# Changes to a minibinder against a Bet v I/Major latex protein domain-containing protein

Target, a Bet v I/Major latex protein domain-containing protein from the 50 kb inversion clade (possibly one domain of it): MGEESKAKWEGKFIVELAENSAEQVWPYIEDFCNIHKLIPLNICYKLEGMQGQPGLIRYCANTIKGDDADTETTIMNWAKEKLLSIDHVQRCLSYEIGENNMGFKSYVATMKVVAFNEDAEVGGCKIEWGFVSDPVEGWILQDLNSFIHSNLQVMAKNIEAACSEAT

Starting design: MSRREEAKELREILEEFAEEAKKNEEKFPNPGSFEERFEKLKKEFEDGGVPREELRKRSINMLRLMALFLFKD

Structure prediction before any mutation:
Amino acid sequence: MGEESKAKWEGKFIVELAENSAEQVWPYIEDFCNIHKLIPLNICYKLEGMQGQPGLIRYCANTIKGDDADTETTIMNWAKEKLLSIDHVQRCLSYEIGENNMGFKSYVATMKVVAFNEDAEVGGCKIEWGFVSDPVEGWILQDLNSFIHSNLQVMAKNIEAACSEAT
Amino acid sequence: MSRREEAKELREILEEFAEEAKKNEEKFPNPGSFEERFEKLKKEFEDGGVPREELRKRSINMLRLMALFLFKD
């Protein structure tokens, strides 16, 4: 059936932060153009727009140094990512990938911070990271799943560390 | 550039990508999988059943995916 049977790719991943409240964690997620402090990302900065407002665009890129001592640092992958919505009460934001060199054609993601017990707002929380994307040519769904899952694990660890320092 | 010359370049590029994947397999969530996938693309190229432009696009996108994991420092 060829190319016409392409279904959207979907995934959702969750990580728990047992010792940090949703109020402690959300500011790190909300800080859109500083995601490089949370995940293995070499370059991230504001390209366009205003912090906290839909339409904010971050430029994200990774570089790789060559094998030889004289080899230049090269940008191997990059993406411009646009904040689509943000809700500080629900602790949820969504973003999309626009221009990029990785083959993304349509990708929208949601990140949400959820308290373990909404009534009490006591104890820990979880971070949810979900996406909907057209297939990327040359990739399989497991590739995107693996990337998001691994980055979410690292993100939680870095947030936990940052929260400990702030105390 | 002739089709034959372009064909040789893609095959050589895929060989290099497979070798790079092998050298760095410990950095990937599923060690060995990228090397196997580049070798499979090389085989599809040699078999000639898939348009060259499509193979080139898939190869480049897969290289970009691999690069996402190579930055771990």

All structures and binding outcomes here are computed predictions, not experimental measurements.

## Trial 1

Following R58M + L65Q + F69N, predicted binding falls far below that of the starting design, which remains the running best. All three sit in binder helix 3, where R58 lies against target E137 and G138, L65 against target W139 and D143, and F69 against target F147. The variant cannot be placed reliably. Polar amides probably suit the aromatic patch poorly, although the individual effects are not separable.

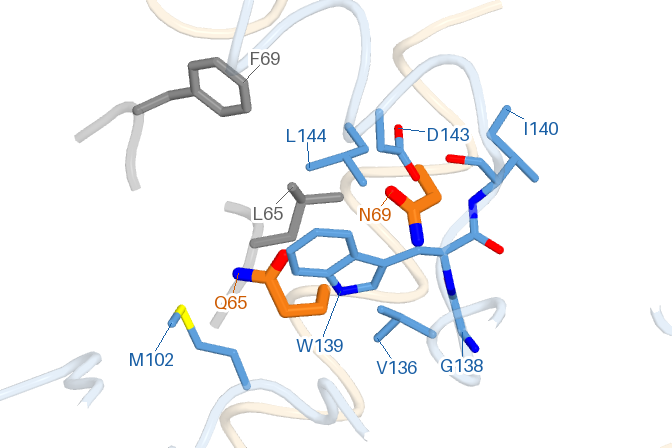
F69N and L65Q overlaid on the earlier pose near target W139 and D143, with old side chains gray, new ones orange and target residues blue. Here and below, any dashes link polar atoms that lie close in one sampled model; the text counts only contacts that most of the models share.

## Trial 2

For the P29N + R37N + R64Q variant, predicted affinity relative to the running best falls sharply. Loop residue P29 rests on target S146, and R37 in helix 2 forms a salt bridge with target D143. R64 in helix 3 hydrogen-bonds to the target backbone at M76 and N101. The variant has no dependable binding geometry, possibly because shorter, neutral amides lack arginine's reach and charge.

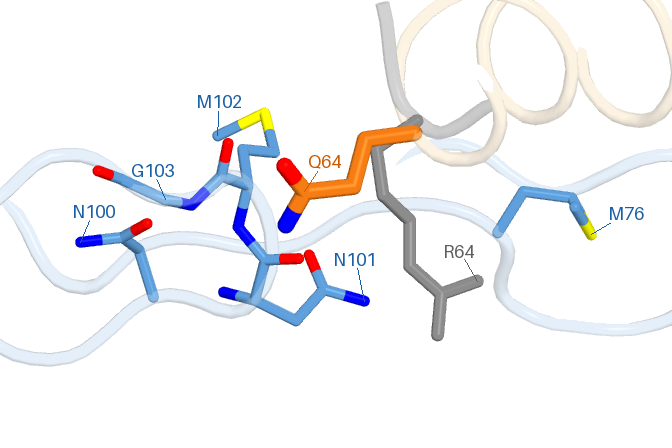
R64Q overlaid on the earlier pose near target M76, N101 and M102.

## Trial 3

Predicted binding by the M62E variant trails far behind that of the running best, and its position on the target is uncertain. M62 in helix 3 only grazes target G138 and W139, so lost contacts explain little. A carboxylate may be costly beside this loop, or may disturb the binder's own packing.

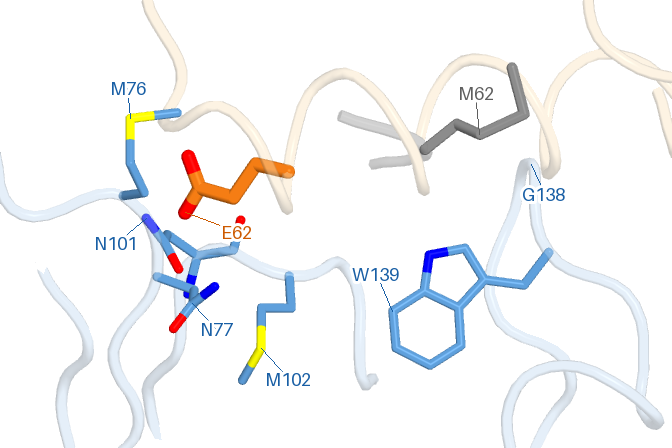
M62E overlaid on the earlier pose near target G138 and W139.

## Trial 4

Following R58N + L68M + F71V, modelled binding is greatly reduced. In helix 3, N58 keeps target G138 but loses E137, while M68 exchanges target N77 for W139. V71 still meets target P40 and N62 but no longer reaches L41 or N42. Binder R37 also loses its hydrogen bond to the target G138 backbone. The smaller side chains at 58 and 71 plausibly leave the interface underfilled.

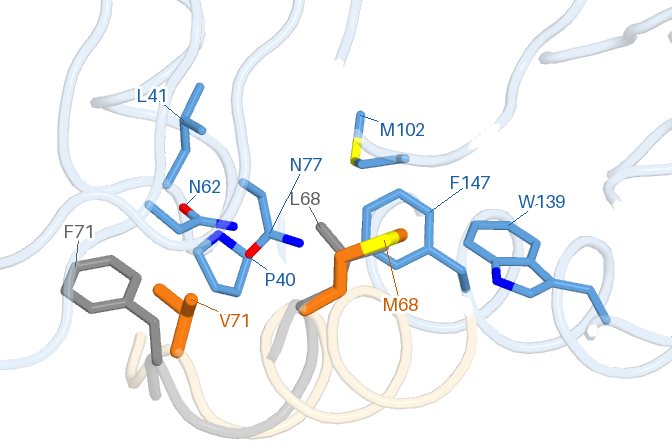
L68M and F71V with target P40, N62, M102, W139 and F147.

## Trial 5

For the K23S + L68I + F71K variant, expected affinity falls. S23 in helix 1 loses the lysine's salt bridge to target D67, and I68 shifts from target N77 to W139. K71 retains only target N62, suggesting that lysine poorly replaces the ring against target P40 and L41. A new hydrogen bond from binder N30 to target Q142 appears, but binder E54 also approaches the like-charged target E137.

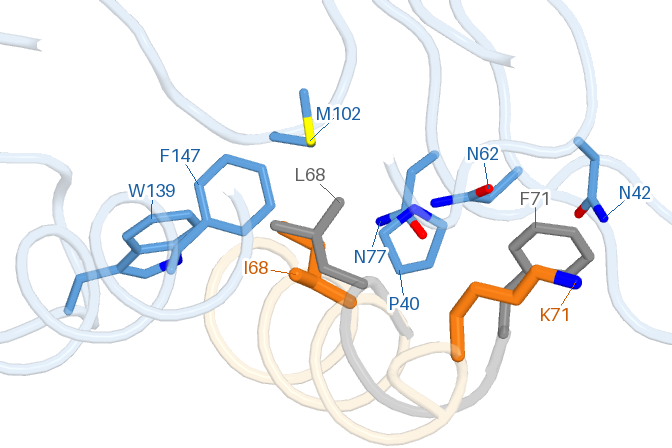
F71K and L68I with target P40, N62, M102 and F147.

## Trial 6

Computed binding by the N61E + L63F + F71I variant is far weaker than that of the running best, with no reliable placement. In helix 3, N61 hydrogen-bonds to the backbone of target E137, and L63 packs against target M76. Glutamate cannot donate that bond and brings negative charge toward an acidic residue. The added bulk at 63 or the missing ring at 71 may also contribute.

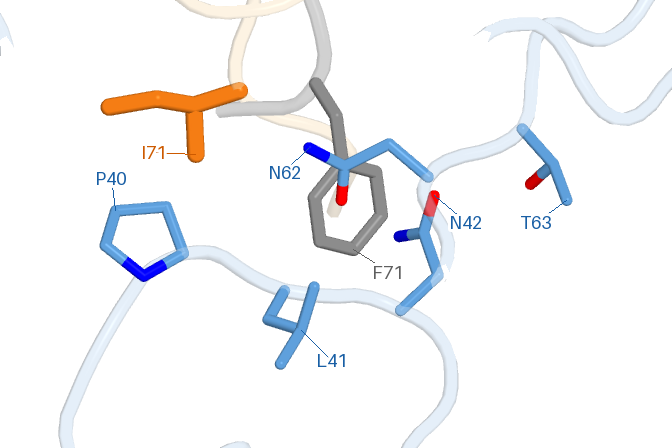
F71I with target P40, L41, N42 and N62.

## Trial 7

Following K23R, predicted binding is essentially unaltered, and the starting design remains the running best. R23 keeps the positive charge but makes no persistent target contact. The lysine's salt bridge to target D67 therefore appears dispensable.

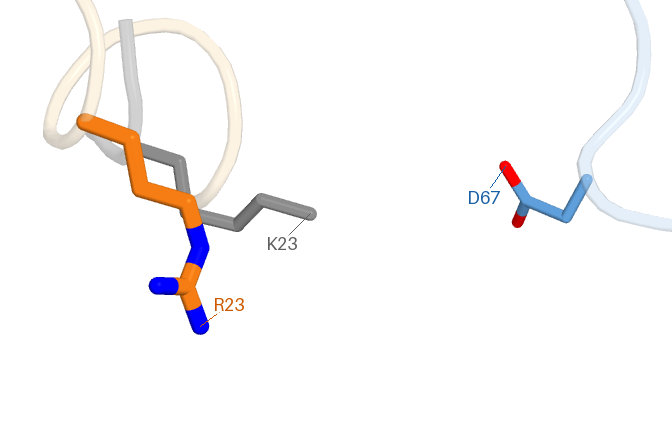
K23R with target D67.

## Trial 8

For the R64K + L68M + F71I variant, modelled affinity drops steeply, and the arrangement of the complex is uncertain. Each change preserves charge or hydrophobicity, so shape may matter here. Lysine lacks the flat guanidinium group with which R64 can bridge the target backbone at M76 and N101. The other changes disturb binder residues that pack on target F147 and P40, so no single cause is established.

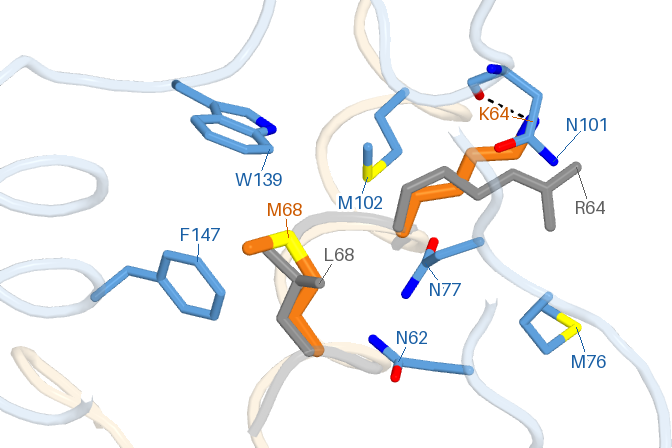
R64K and L68M with target M76, N101, M102 and F147.

## Trial 9

Predicted binding by the K23R + R37Q + L68M variant falls far short of the running best, without a trustworthy bound structure. K23R alone is neutral, which points toward the other changes. Glutamine cannot reproduce the salt bridge from R37 to target D143, and methionine may fit less snugly than L68 against target M102 and F147.

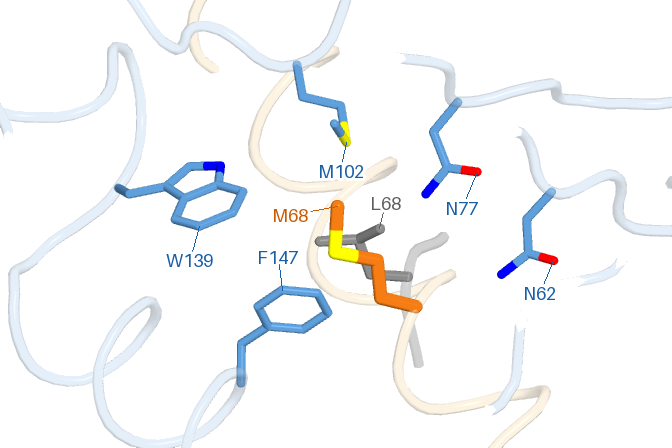
L68M with target N77, M102, W139 and F147.

## Trial 10

Following R37F, expected binding is greatly reduced, and the binder cannot be positioned with confidence. Phenylalanine can form neither the salt bridge to target D143 nor the hydrogen bond to the target G138 backbone. This single change suggests that the site needs a long, positively charged donor, consistent with the results for variants carrying asparagine or glutamine here.

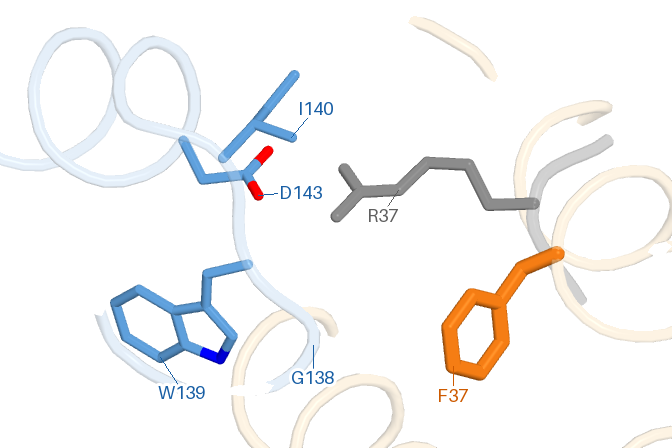
R37F overlaid on the earlier pose near target G138 and D143.

## Trial 11

For the K57R variant, predicted affinity rises, and it becomes the running best. Like the lysine, R57 in helix 3 packs against target E137 and forms a salt bridge with it. Guanidinium may pair with the carboxylate more favorably, though the contacts alone do not explain the gain. Binder R64 loses its hydrogen bond to target N101, and binder E54 now lies near target E137.

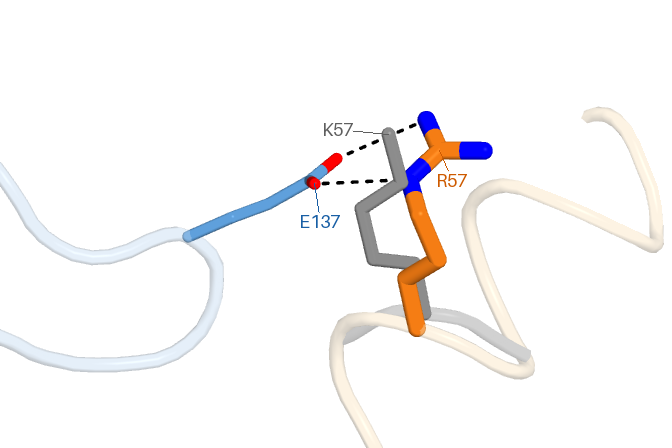
K57R with target E137.

## Trial 12

Modelled binding by the R58K + F69V + F71M variant is far poorer than that of the running best. K58 preserves the packing on target E137 and G138, but V69 loses target S146 and F147. F71 meets target N62, T63 and I64 in the running best, whereas M71 meets N42 and N62. Binder P29 and R64 also lose packing on target S146 and M76, respectively. Removing both aromatic rings plausibly loosens this end of helix 3.

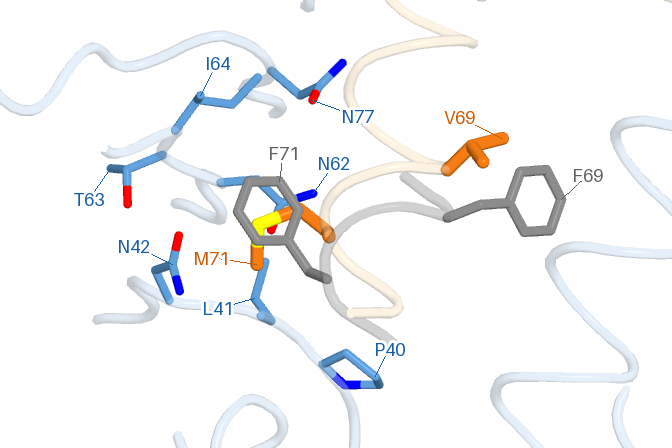
F71M and F69V with target N42, N62, T63 and I64.

## Trial 13

Following R4E + L63I + K72I, computed binding is reduced. Binder position 4 in helix 1 makes no lasting contact in either form. At the end of helix 3, K72 only brushes target P40 and S150, whereas I72 packs on target F147 and S150. However, I63 loses the leucine's light contact with target M76, and binder R57 and R64 lose packing on target E137 and M76, respectively. These losses may outweigh the new contact.

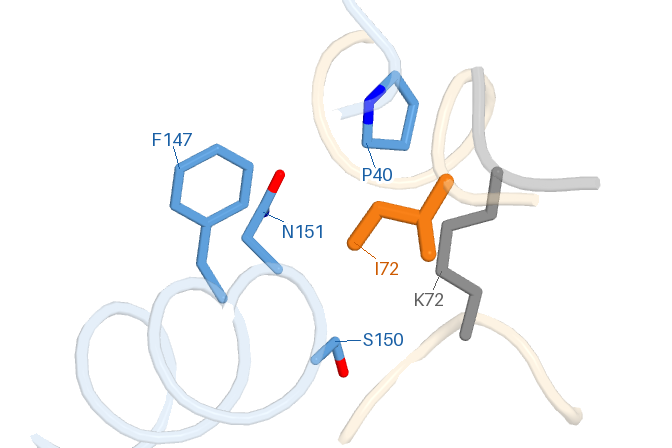
K72I with target P40, F147 and S150.

## Trial 14

For the E54K + L68Q + F71K variant, predicted affinity falls markedly. K54 in helix 3 removes a negative charge near target E137 but forms no stable contact. Q68 keeps the leucine's neighbors and adds a hydrogen bond to target N62, yet places an amide against nonpolar target M102 and F147. K71 only skims target T63 and I64. Weaker hydrophobic packing is a plausible cause.

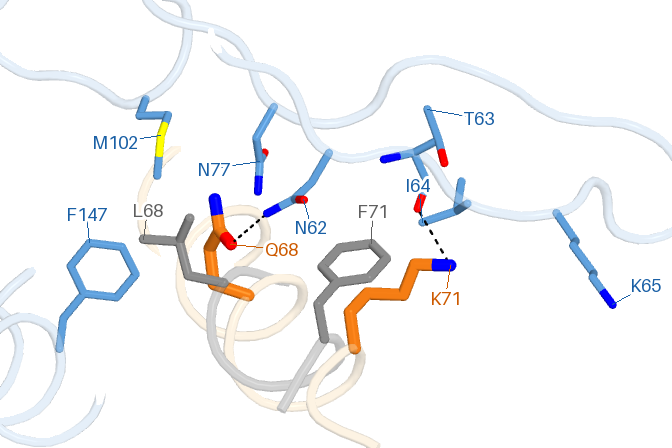
L68Q and F71K with target N62, T63, I64, M102 and F147.

## Trial 15

Predicted binding by the E54V variant trails that of the running best. Valine removes the like-charge pairing with target E137 and makes no persistent contact, while binder L68 gains packing on target W139. These contacts do not explain the decline. Valine's low helix propensity may play a part.

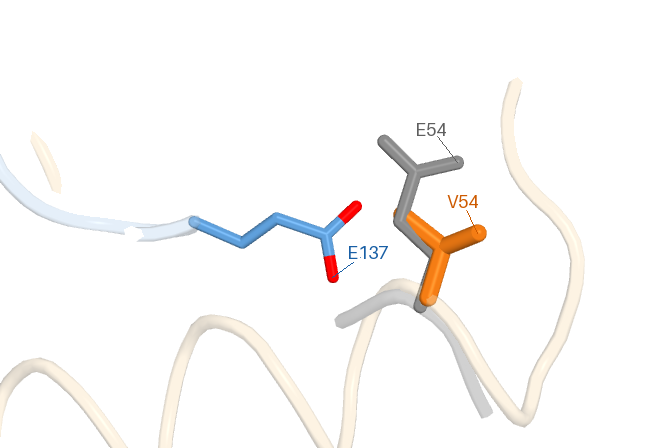
E54V with target E137.

## Trial 16

Following M62L + K72I + D73N, predicted binding is enhanced, and these changes join K57R in the running best. L62 grazes target G138 and W139 as methionine does, and terminal N73, like the aspartate, makes no steady contact. I72 turns the lysine's marginal contact into packing on target P40 and F147, a chemically suitable match. However, K72I also occurs in the weaker variant of trial 13, and the gain cannot be assigned to one change.

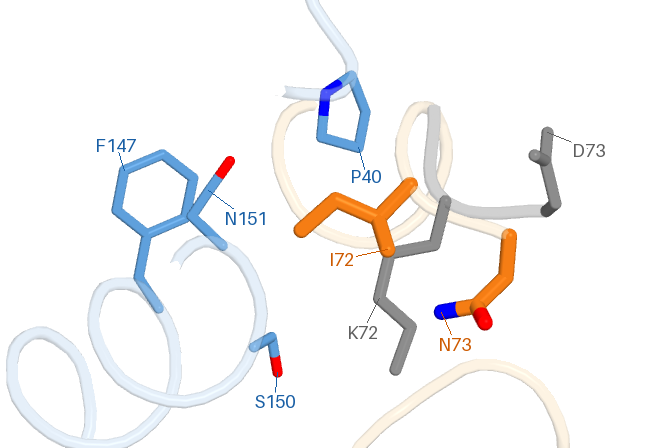
K72I and D73N with target P40, F147 and S150.

## Trial 17

For the E54V variant of the updated running best, predicted affinity stays about level, and the change is not carried forward. V54 makes only glancing contact with target E137. Relieving the apparent repulsion thus brings no computed benefit in either background.

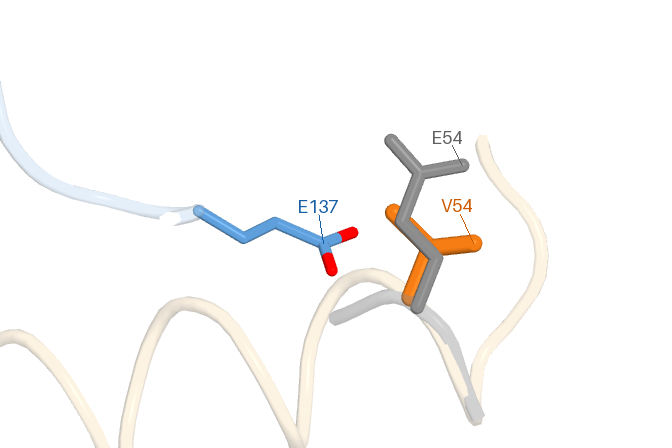
E54V with target E137.

## Final design and target preferences

The best design overall carries K57R + M62L + K72I + D73N. It has a confidently modelled interface and is predicted to bind far better than the starting design.

Final sequence: MSRREEAKELREILEEFAEEAKKNEEKFPNPGSFEERFEKLKKEFEDGGVPREELRRRSINLLRLMALFLFIN

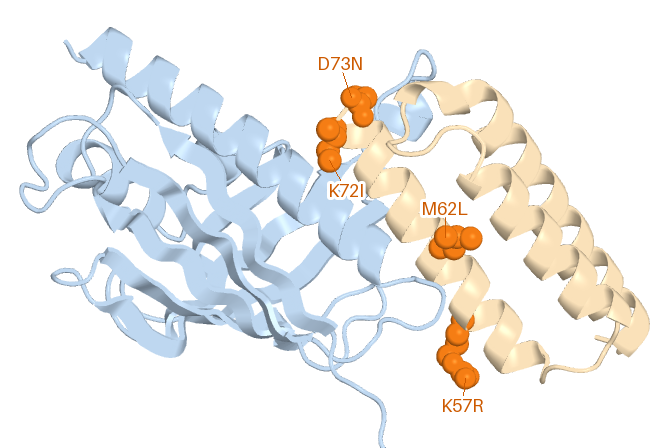
The final complex, with the target pale blue, the binder pale orange and side chains that differ from the start as orange spheres.

The predictions favor positive charge and hydrogen-bond donors facing target E137, G138 and D143. Binder R37 pairs with target D143, and arginine outperforms lysine at binder position 57, opposite target E137. Binder R58 and N61 engage the same loop, while binder R64 holds the target backbone at M76.

They also favor a nonpolar face along helix 3. Binder L63 and A67 meet target M76, binder L65 and L68 cover target W139, and binder L68, F69 and I72 surround target F147. Binder F71 rests on target P40, L41, N42 and N62. Every variant replacing R64, L68, F69 or F71 is predicted to bind less well, although all involve several changes.

The modelled results argue against replacing binder R37, placing glutamate at binder position 62, or making the nonpolar face smaller or more polar. The salt bridge from binder K23 appears unnecessary, and removing the charge of binder E54 offers no predicted advantage.